This site on a putative acetyltransferase from the Rhizobium/Agrobacterium group posed a problem of mixed chemistry. Aromatic and aliphatic side chains lay among charged groups and exposed backbone, so an antibody Fv had to cover greasy patches without stranding the polar atoms beside them. All structures and binding outcomes here were computed, not measured.

Target: MHHYFRPITPDDSADLEKLWRTSWTLTYGPSLGPEALSKMLKDLDDNGVASMLPGTGERGYCMVRENEINGTAVIIERGDTAYLWGMYVHPQQQRKGLGSLLLNGVANTITDAQKVEIRVLGSSPQALAFYQTHGFVESGREAIDLLGKLTAEAIVMSAYVENLRPRFA

Starting Fv, numbered sequentially along each chain: VH: QVQLQESGPGLVKPSETLSLTCAVSGYSILSAKLLGWIRQPPGKGLEWIGSIFNISFLQYNPSLKSRVTISVDTSKNQFSLKLSSVTAADTAVYYCAGDYLNLNYFVNWGQGTLVTVSS VL: QSVLTQPPSVSAAPGQKVTISCSGSSSNIGSNSVSWYQQLPGTAPKLLIYDNNKRLSGIPDRFSGSKSGTSATLGITGLQTGDEADYYCGTPTGFYPNVFGGGTKLEIK

The predicted pose of the binder on its target:
Amino acid sequence: MHHYFRPITPDDSADLEKLWRTSWTLTYGPSLGPEALSKMLKDLDDNGVASMLPGTGERGYCMVRENEINGTAVIIERGDTAYLWGMYVHPQQQRKGLGSLLLNGVANTITDAQKVEIRVLGSSPQALAFYQTHGFVESGREAIDLLGKLTAEAIVMSAYVENLRPRFA
Amino acid sequence: QVQLQESGPGLVKPSETLSLTCAVSGYSILSAKLLGWIRQPPGKGLEWIGSIFNISFLQYNPSLKSRVTISVDTSKNQFSLKLSSVTAADTAVYYCAGDYLNLNYFVNWGQGTLVTVSS
Amino acid sequence: QSVLTQPPSVSAAPGQKVTISCSGSSSNIGSNSVSWYQQLPGTAPKLLIYDNNKRLSGIPDRFSGSKSGTSATLGITGLQTGDEADYYCGTPTGFYPNVFGGGTKLEIK
């Protein structure tokens, strides 16, 4: 019934690819158009998930129910800041609290950093609202390259780790 | 087999834009966790210019950020550097580097190309 | 001036041992992993050590790295004339800041 939080393992690659394919098709297809989406999906087919998996010093996590991965995130702690990226929630699980549970789970793994920093596409009002609800505030703007096809703007946002953790009664 | 090769003009006039391309063979830049540019003025140390992480996230050395652009051409398996408003201080050997092992480090480097800024 | 400080040069005889230091602060080395690069004369840098103490495949075990507090050390034993090079420490990259140390010239005398 409930999702549970755990670290990503190498055996998760196929399930993660499925999550990313579903998320990109349903979320980005209307906004990027069929040609850009087809390119993204072809690149995933050709190159696999290697660059999306956690590298040296990074930690990856997922939300699982009945052997399905419905959420994922990757973090690395560097000094006072934890950098969060690759955060995806299955479209059919969006607006059901899964993103909040994933974010809470990730925050509970952070030991040294006091802040979390993320990058959000400026054209994604749902993602912006989600992070704002969790206490993230804009801290900057950066260019982002979408598959070499176009340059877009990412909004850099940060929040305090303690505000992302569940509170006890 | 895995190879990075810098190309571009070796001489650039002051106030113009330095433009270099890194051609990558032996692996896809779409699968690389890290791609970057580093420079080395003659007789001096290494200076990180900027990187593209996970093919999308651009990071630049704060001292150069206002003048630098890194971009990707996935159809040619290449990535590029542009540095605007150059002066003699930008004379250096320019290296491109990548991460074909996905270790999050600059694992493989091009041979470097000297760019001289002179009238 | 680099925020990672290395001695400008060190020297030792063939067959001996040398250490090269890299000093930083709590915000860089103190909180992040360290890498080491070798640059032979006229060539591109070559990654030797990553994640503080891990050797890249093909690097001899006479090269070693360590980190303690806000400092890191590259150790080289059994020095050979071919080890004469510049050595740089560095911090990780990605969408994180990257810095290199000022470099240390190893002279074999």

## Trial 1: L103A/Y96F

Heavy-chain L103 hydrogen-bonded through its backbone to target T56, and light-chain Y96 grazed target R78. The complex with the L103A/Y96F variant was predicted to bind far less tightly than the parent sequence. No reliable pose emerged, so the lost leucine bulk and lost hydroxyl both remained suspects.

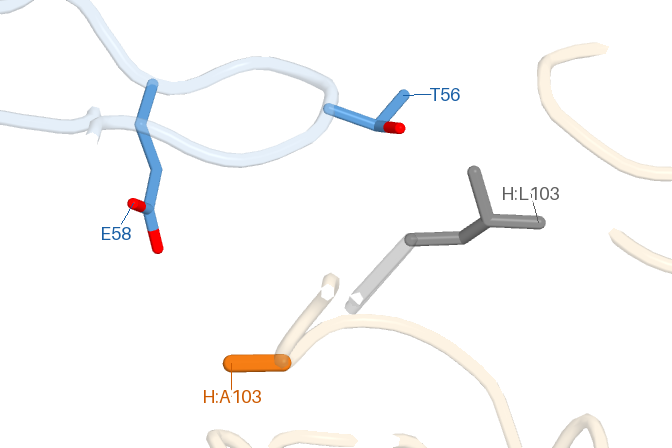
Heavy-chain L103A on the parent pose near target T56 and E58, with old side chains gray, new ones orange and target residues blue. Here and below, any dashes link polar atoms that lie close in one sampled model; the text goes by what most predictions agree on, which may be fewer bonds.

## Trial 2: F57S/N104W

Heavy-chain F57 rested on target R119 and I144, while heavy-chain N104 hydrogen-bonded to target E58. Introducing F57S/N104W brought a steep decline in predicted binding. The tryptophan kept that bond and reached target I76, R78, Y83 and W85, but the serine only brushed target D145. The pose shifted, and heavy-chain S56 lost its backbone bond to D145. The new packing apparently could not repay these losses.

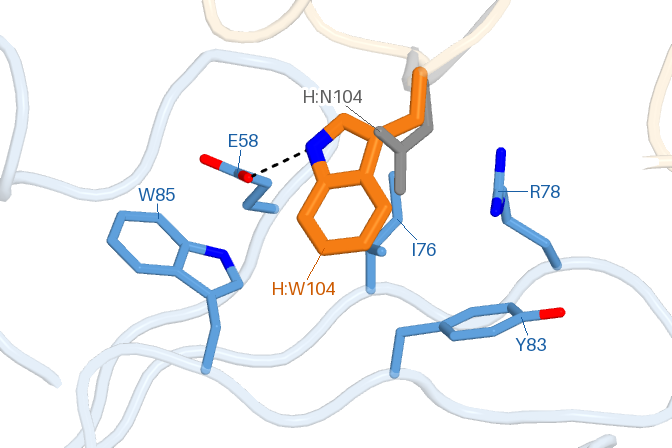
Heavy-chain N104W in the new pose among target E58, I76, R78, Y83 and W85.

## Trial 3: N32R/Y96H

Light-chain N32 leaned on target R78, which light-chain Y96 touched lightly. The modelled interaction of the N32R/Y96H variant lost much of the parent sequence's strength. There was no trustworthy pose. Repulsion between arginines was plausible, but could not be separated from losing the tyrosine.

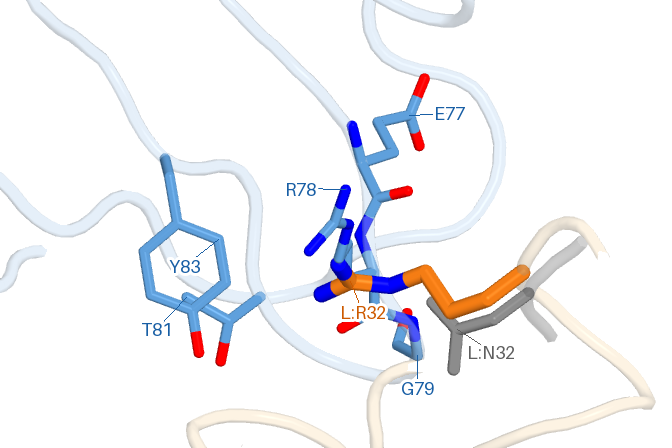
Light-chain N32R on the parent pose beside target E77, R78, G79 and Y83.

## Trial 4: L30F/I55M

Heavy-chain L30 contacted target D43, and heavy-chain I55 just reached target D145. Once L30F/I55M was made, the binder was expected to grip more tightly than the parent sequence. F30 spread across target D43, L44, N47 and L147, while M55 packed against L147 and formed a backbone hydrogen bond with it. Better coverage of the target's leucines probably helped, though neither change was tested alone. Both were carried forward.

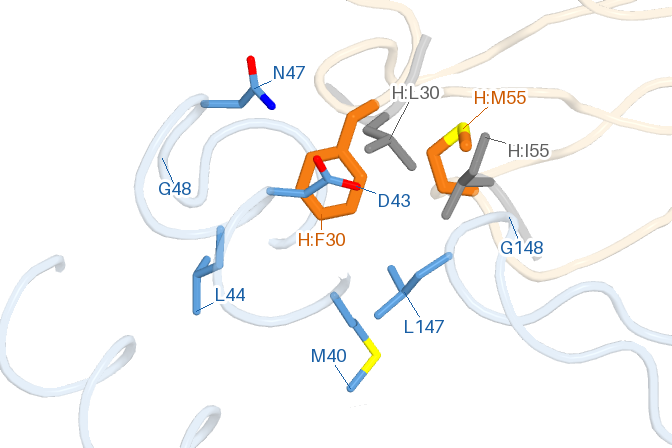
Heavy-chain L30F/I55M with target D43, L44, N47 and L147.

## Trial 5: S31E

Heavy-chain S31 hydrogen-bonded to the backbone of target N47. The S31E complex was predicted to bind far less tightly than the parent sequence. No dependable pose was found. Glutamate cannot donate a hydrogen bond as serine does, and its charge may have sat badly near target D46.

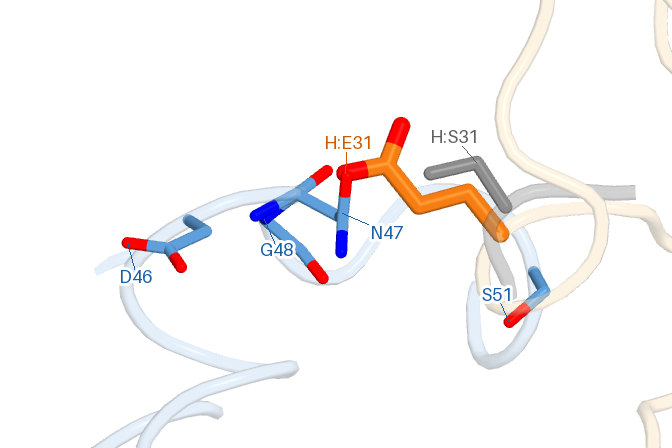
Heavy-chain S31E on the parent pose near target D46, N47, G48 and S51.

## Trial 6: Y96S

Light-chain Y96 now packed against target R78. Introducing Y96S gave a large decline in computed binding. Serine scarcely reached the arginine, suggesting that the ring supported R78 or the binder's own loop. Phenylalanine and histidine had also fared badly here, though only alongside other changes.

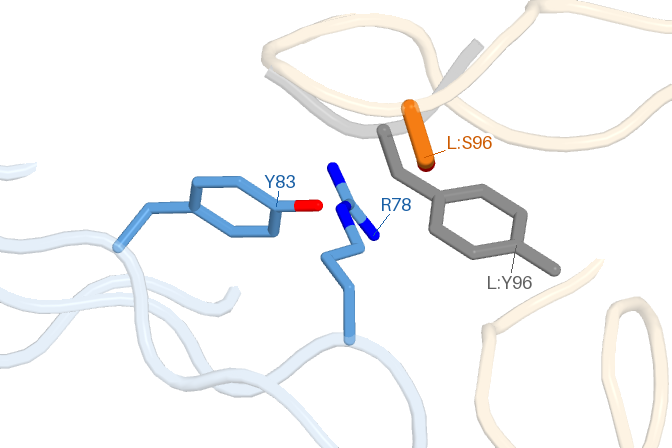
Light-chain Y96S beside target R78 and Y83.

## Trial 7: T93E

Light-chain T93 made a backbone hydrogen bond to target R78. The T93E interaction gained predicted strength over the parent sequence. The glutamate had no lasting target contact, so nothing local explained the gain. Elsewhere, heavy-chain K33, F53 and Y105 regained packing on target G55, W85 and T56, respectively, hinting at an indirect effect. The change was kept.

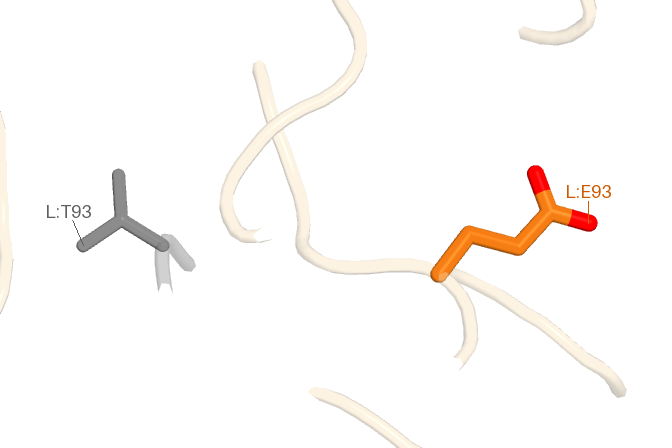
Light-chain T93E in the new pose, with no target residue close enough to draw.

## Trial 8: L103N/N32R

Heavy-chain L103 bonded through its backbone to target T56, and light-chain N32 lay against target R78. With L103N/N32R, the binder was expected to grip far more loosely than the parent sequence. No credible pose resulted. Arginine again came under suspicion, but so did making position 103 polar.

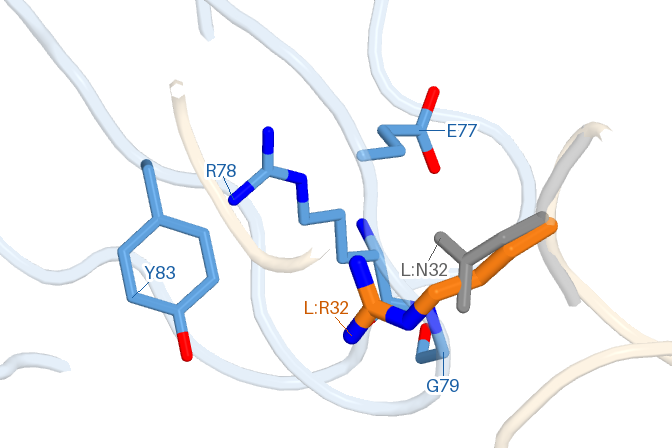
Light-chain N32R on the parent pose near target E77, R78, G79 and Y83.

## Trial 9: N102D/P92M

Heavy-chain N102 skimmed target A50, S51 and G55, while light-chain P92 packed against target R78. The N102D/P92M complex was predicted to be much weaker than that of the parent sequence. Its pose was too uncertain to interpret. An acid near backbone carbonyls or the loss of proline's rigidity could have been responsible.

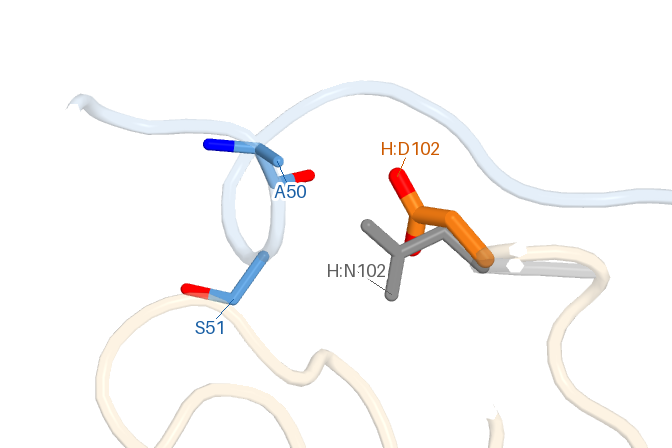
Heavy-chain N102D on the parent pose beside target A50 and S51.

## Trial 10: S56I/Y100F

Heavy-chain S56 shared a backbone hydrogen bond with target D145, and heavy-chain Y100 had no consistent target contact. Introducing S56I/Y100F improved predicted binding. I56 preserved the bond and added packing on target L147, while F100 stayed off the target. Extra hydrophobic coverage was a likely reason, although an internal effect of F100 remained possible. Both changes were retained.

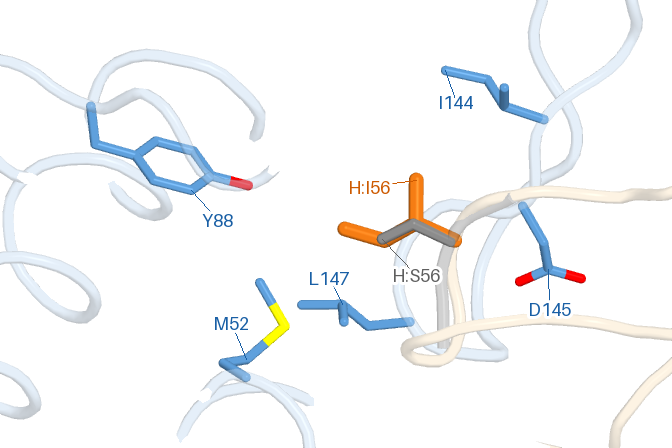
Heavy-chain S56I among target M52, I144, D145 and L147.

## Trial 11: F30S/N32D

Heavy-chain F30 covered target D43, L44 and N47, and light-chain N32 touched target R78. The F30S/N32D interaction lost considerable modelled strength against the parent sequence. D32 formed a salt bridge with R78, but S30 no longer packed on D43 or L44. Heavy-chain M55 also lost its backbone bond to target L147, and heavy-chain I56 its packing there. The ion pair seemingly could not offset the loosened hydrophobic cluster.

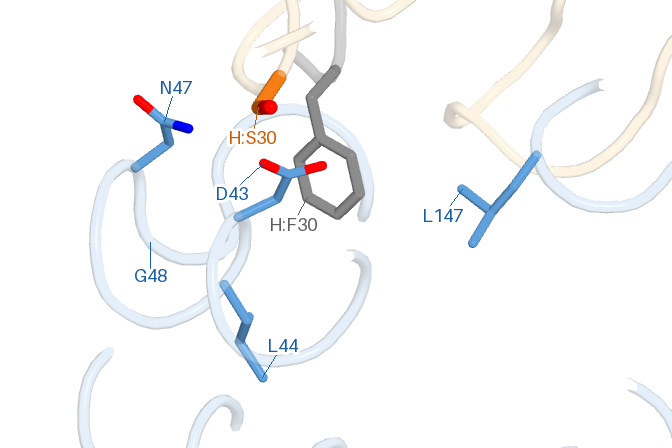
Heavy-chain F30S near target D43, L44, N47 and L147.

## Trial 12: S31T

Light-chain S31 brushed target E77, R78 and G79. Once S31T was made, the binder was expected to grip about as tightly as the parent sequence. Threonine packed against G79 and hydrogen-bonded to its backbone, perhaps gaining little because water could serve that edge equally well. The change was not kept.

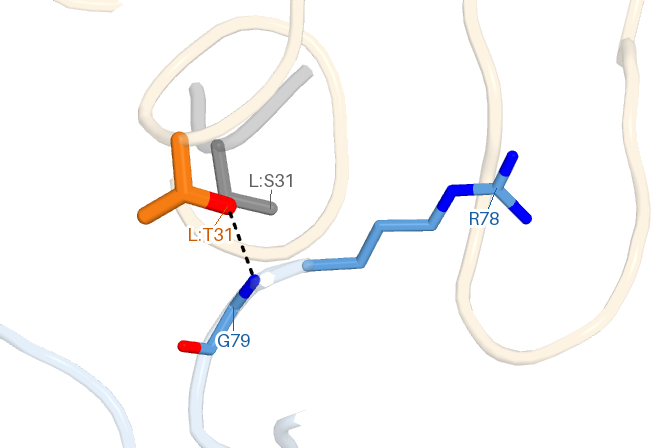
Light-chain S31T beside target R78 and G79.

## Trial 13: L103I/N98E

Heavy-chain L103 still made its backbone bond to target T56, while light-chain N98 had no persistent target contact. The L103I/N98E complex was predicted to bind more tightly than the parent sequence. I103 kept the bond, and E98 remained out of contact. Heavy-chain F30 picked up target L147, and heavy-chain I56 target M52, so the pair may have subtly reseated the binder. Both were carried forward.

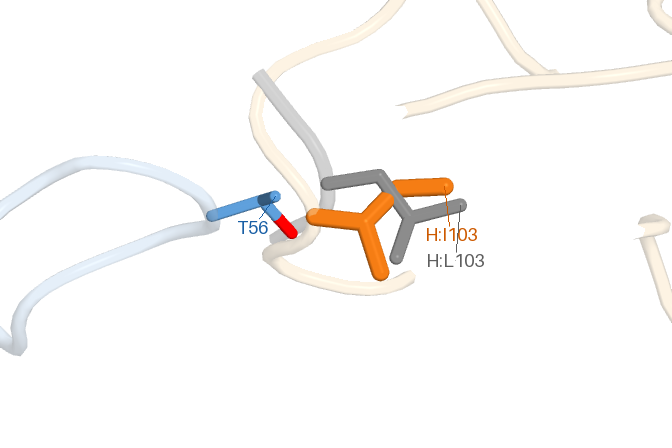
Heavy-chain L103I next to target T56.

## Trial 14: M55Q/I103T

Heavy-chain M55 packed against and backbone-bonded to target L147, and heavy-chain I103 backbone-bonded to target T56. Introducing M55Q/I103T produced a decline in predicted binding. Both positions kept those contacts, but heavy-chain I56, K65 and V72 lost theirs with target M52, E142 and G148, respectively. Either position may have preferred a nonpolar side chain.

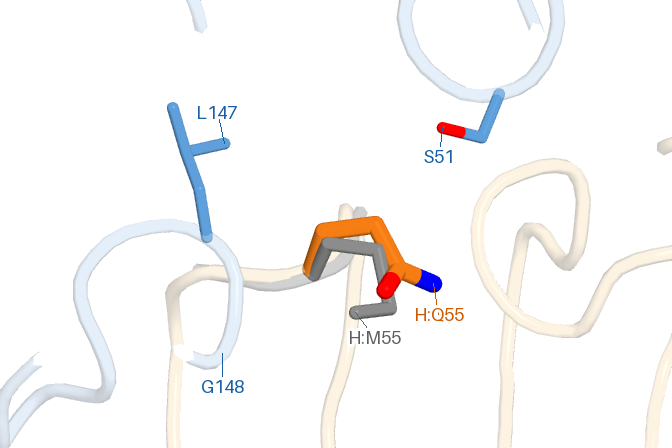
Heavy-chain M55Q near target S51, L147 and G148.

## What this target wants

The best design came from trial 13. It carried heavy-chain L30F/I55M/S56I/Y100F/L103I and light-chain T93E/N98E, and was predicted to bind far better than the start, with a confidently modelled interface.

Final sequence: VH: QVQLQESGPGLVKPSETLSLTCAVSGYSIFSAKLLGWIRQPPGKGLEWIGSIFNMIFLQYNPSLKSRVTISVDTSKNQFSLKLSSVTAADTAVYYCAGDFLNINYFVNWGQGTLVTVSS VL: QSVLTQPPSVSAAPGQKVTISCSGSSSNIGSNSVSWYQQLPGTAPKLLIYDNNKRLSGIPDRFSGSKSGTSATLGITGLQTGDEADYYCGTPEGFYPEVFGGGTKLEIK

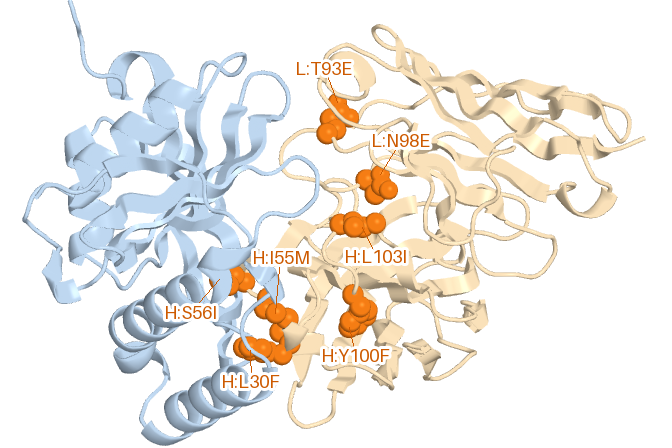
The final complex, with the target pale blue, the binder pale orange and changed side chains as orange spheres.

The predictions favored substantial hydrophobic side chains at heavy-chain 30, 55 and 56, covering target L44, M52 and L147, with backbone bonds to target D145 and L147. Heavy-chain F53 and F57 and light-chain F95 supplied aromatic packing around target W85, and heavy-chain K33 paired with target E58, though of these only F57 was varied.

They also favored a small hydrogen-bond donor at heavy-chain 31, leucine or isoleucine at heavy-chain 103, and tyrosine at light-chain 96, with light-chain N32 and P92 left against target R78. Glutamate suited light-chain 93 without a steady contact.

The clearest changes to avoid were heavy-chain S31E and light-chain Y96S. Paired changes also argued, less firmly, against arginine at light-chain 32 and against small or polar replacements at heavy-chain 30, 55, 57 and 103. A new salt bridge or extra packing did not rescue predicted binding when established hydrophobic and backbone contacts were lost.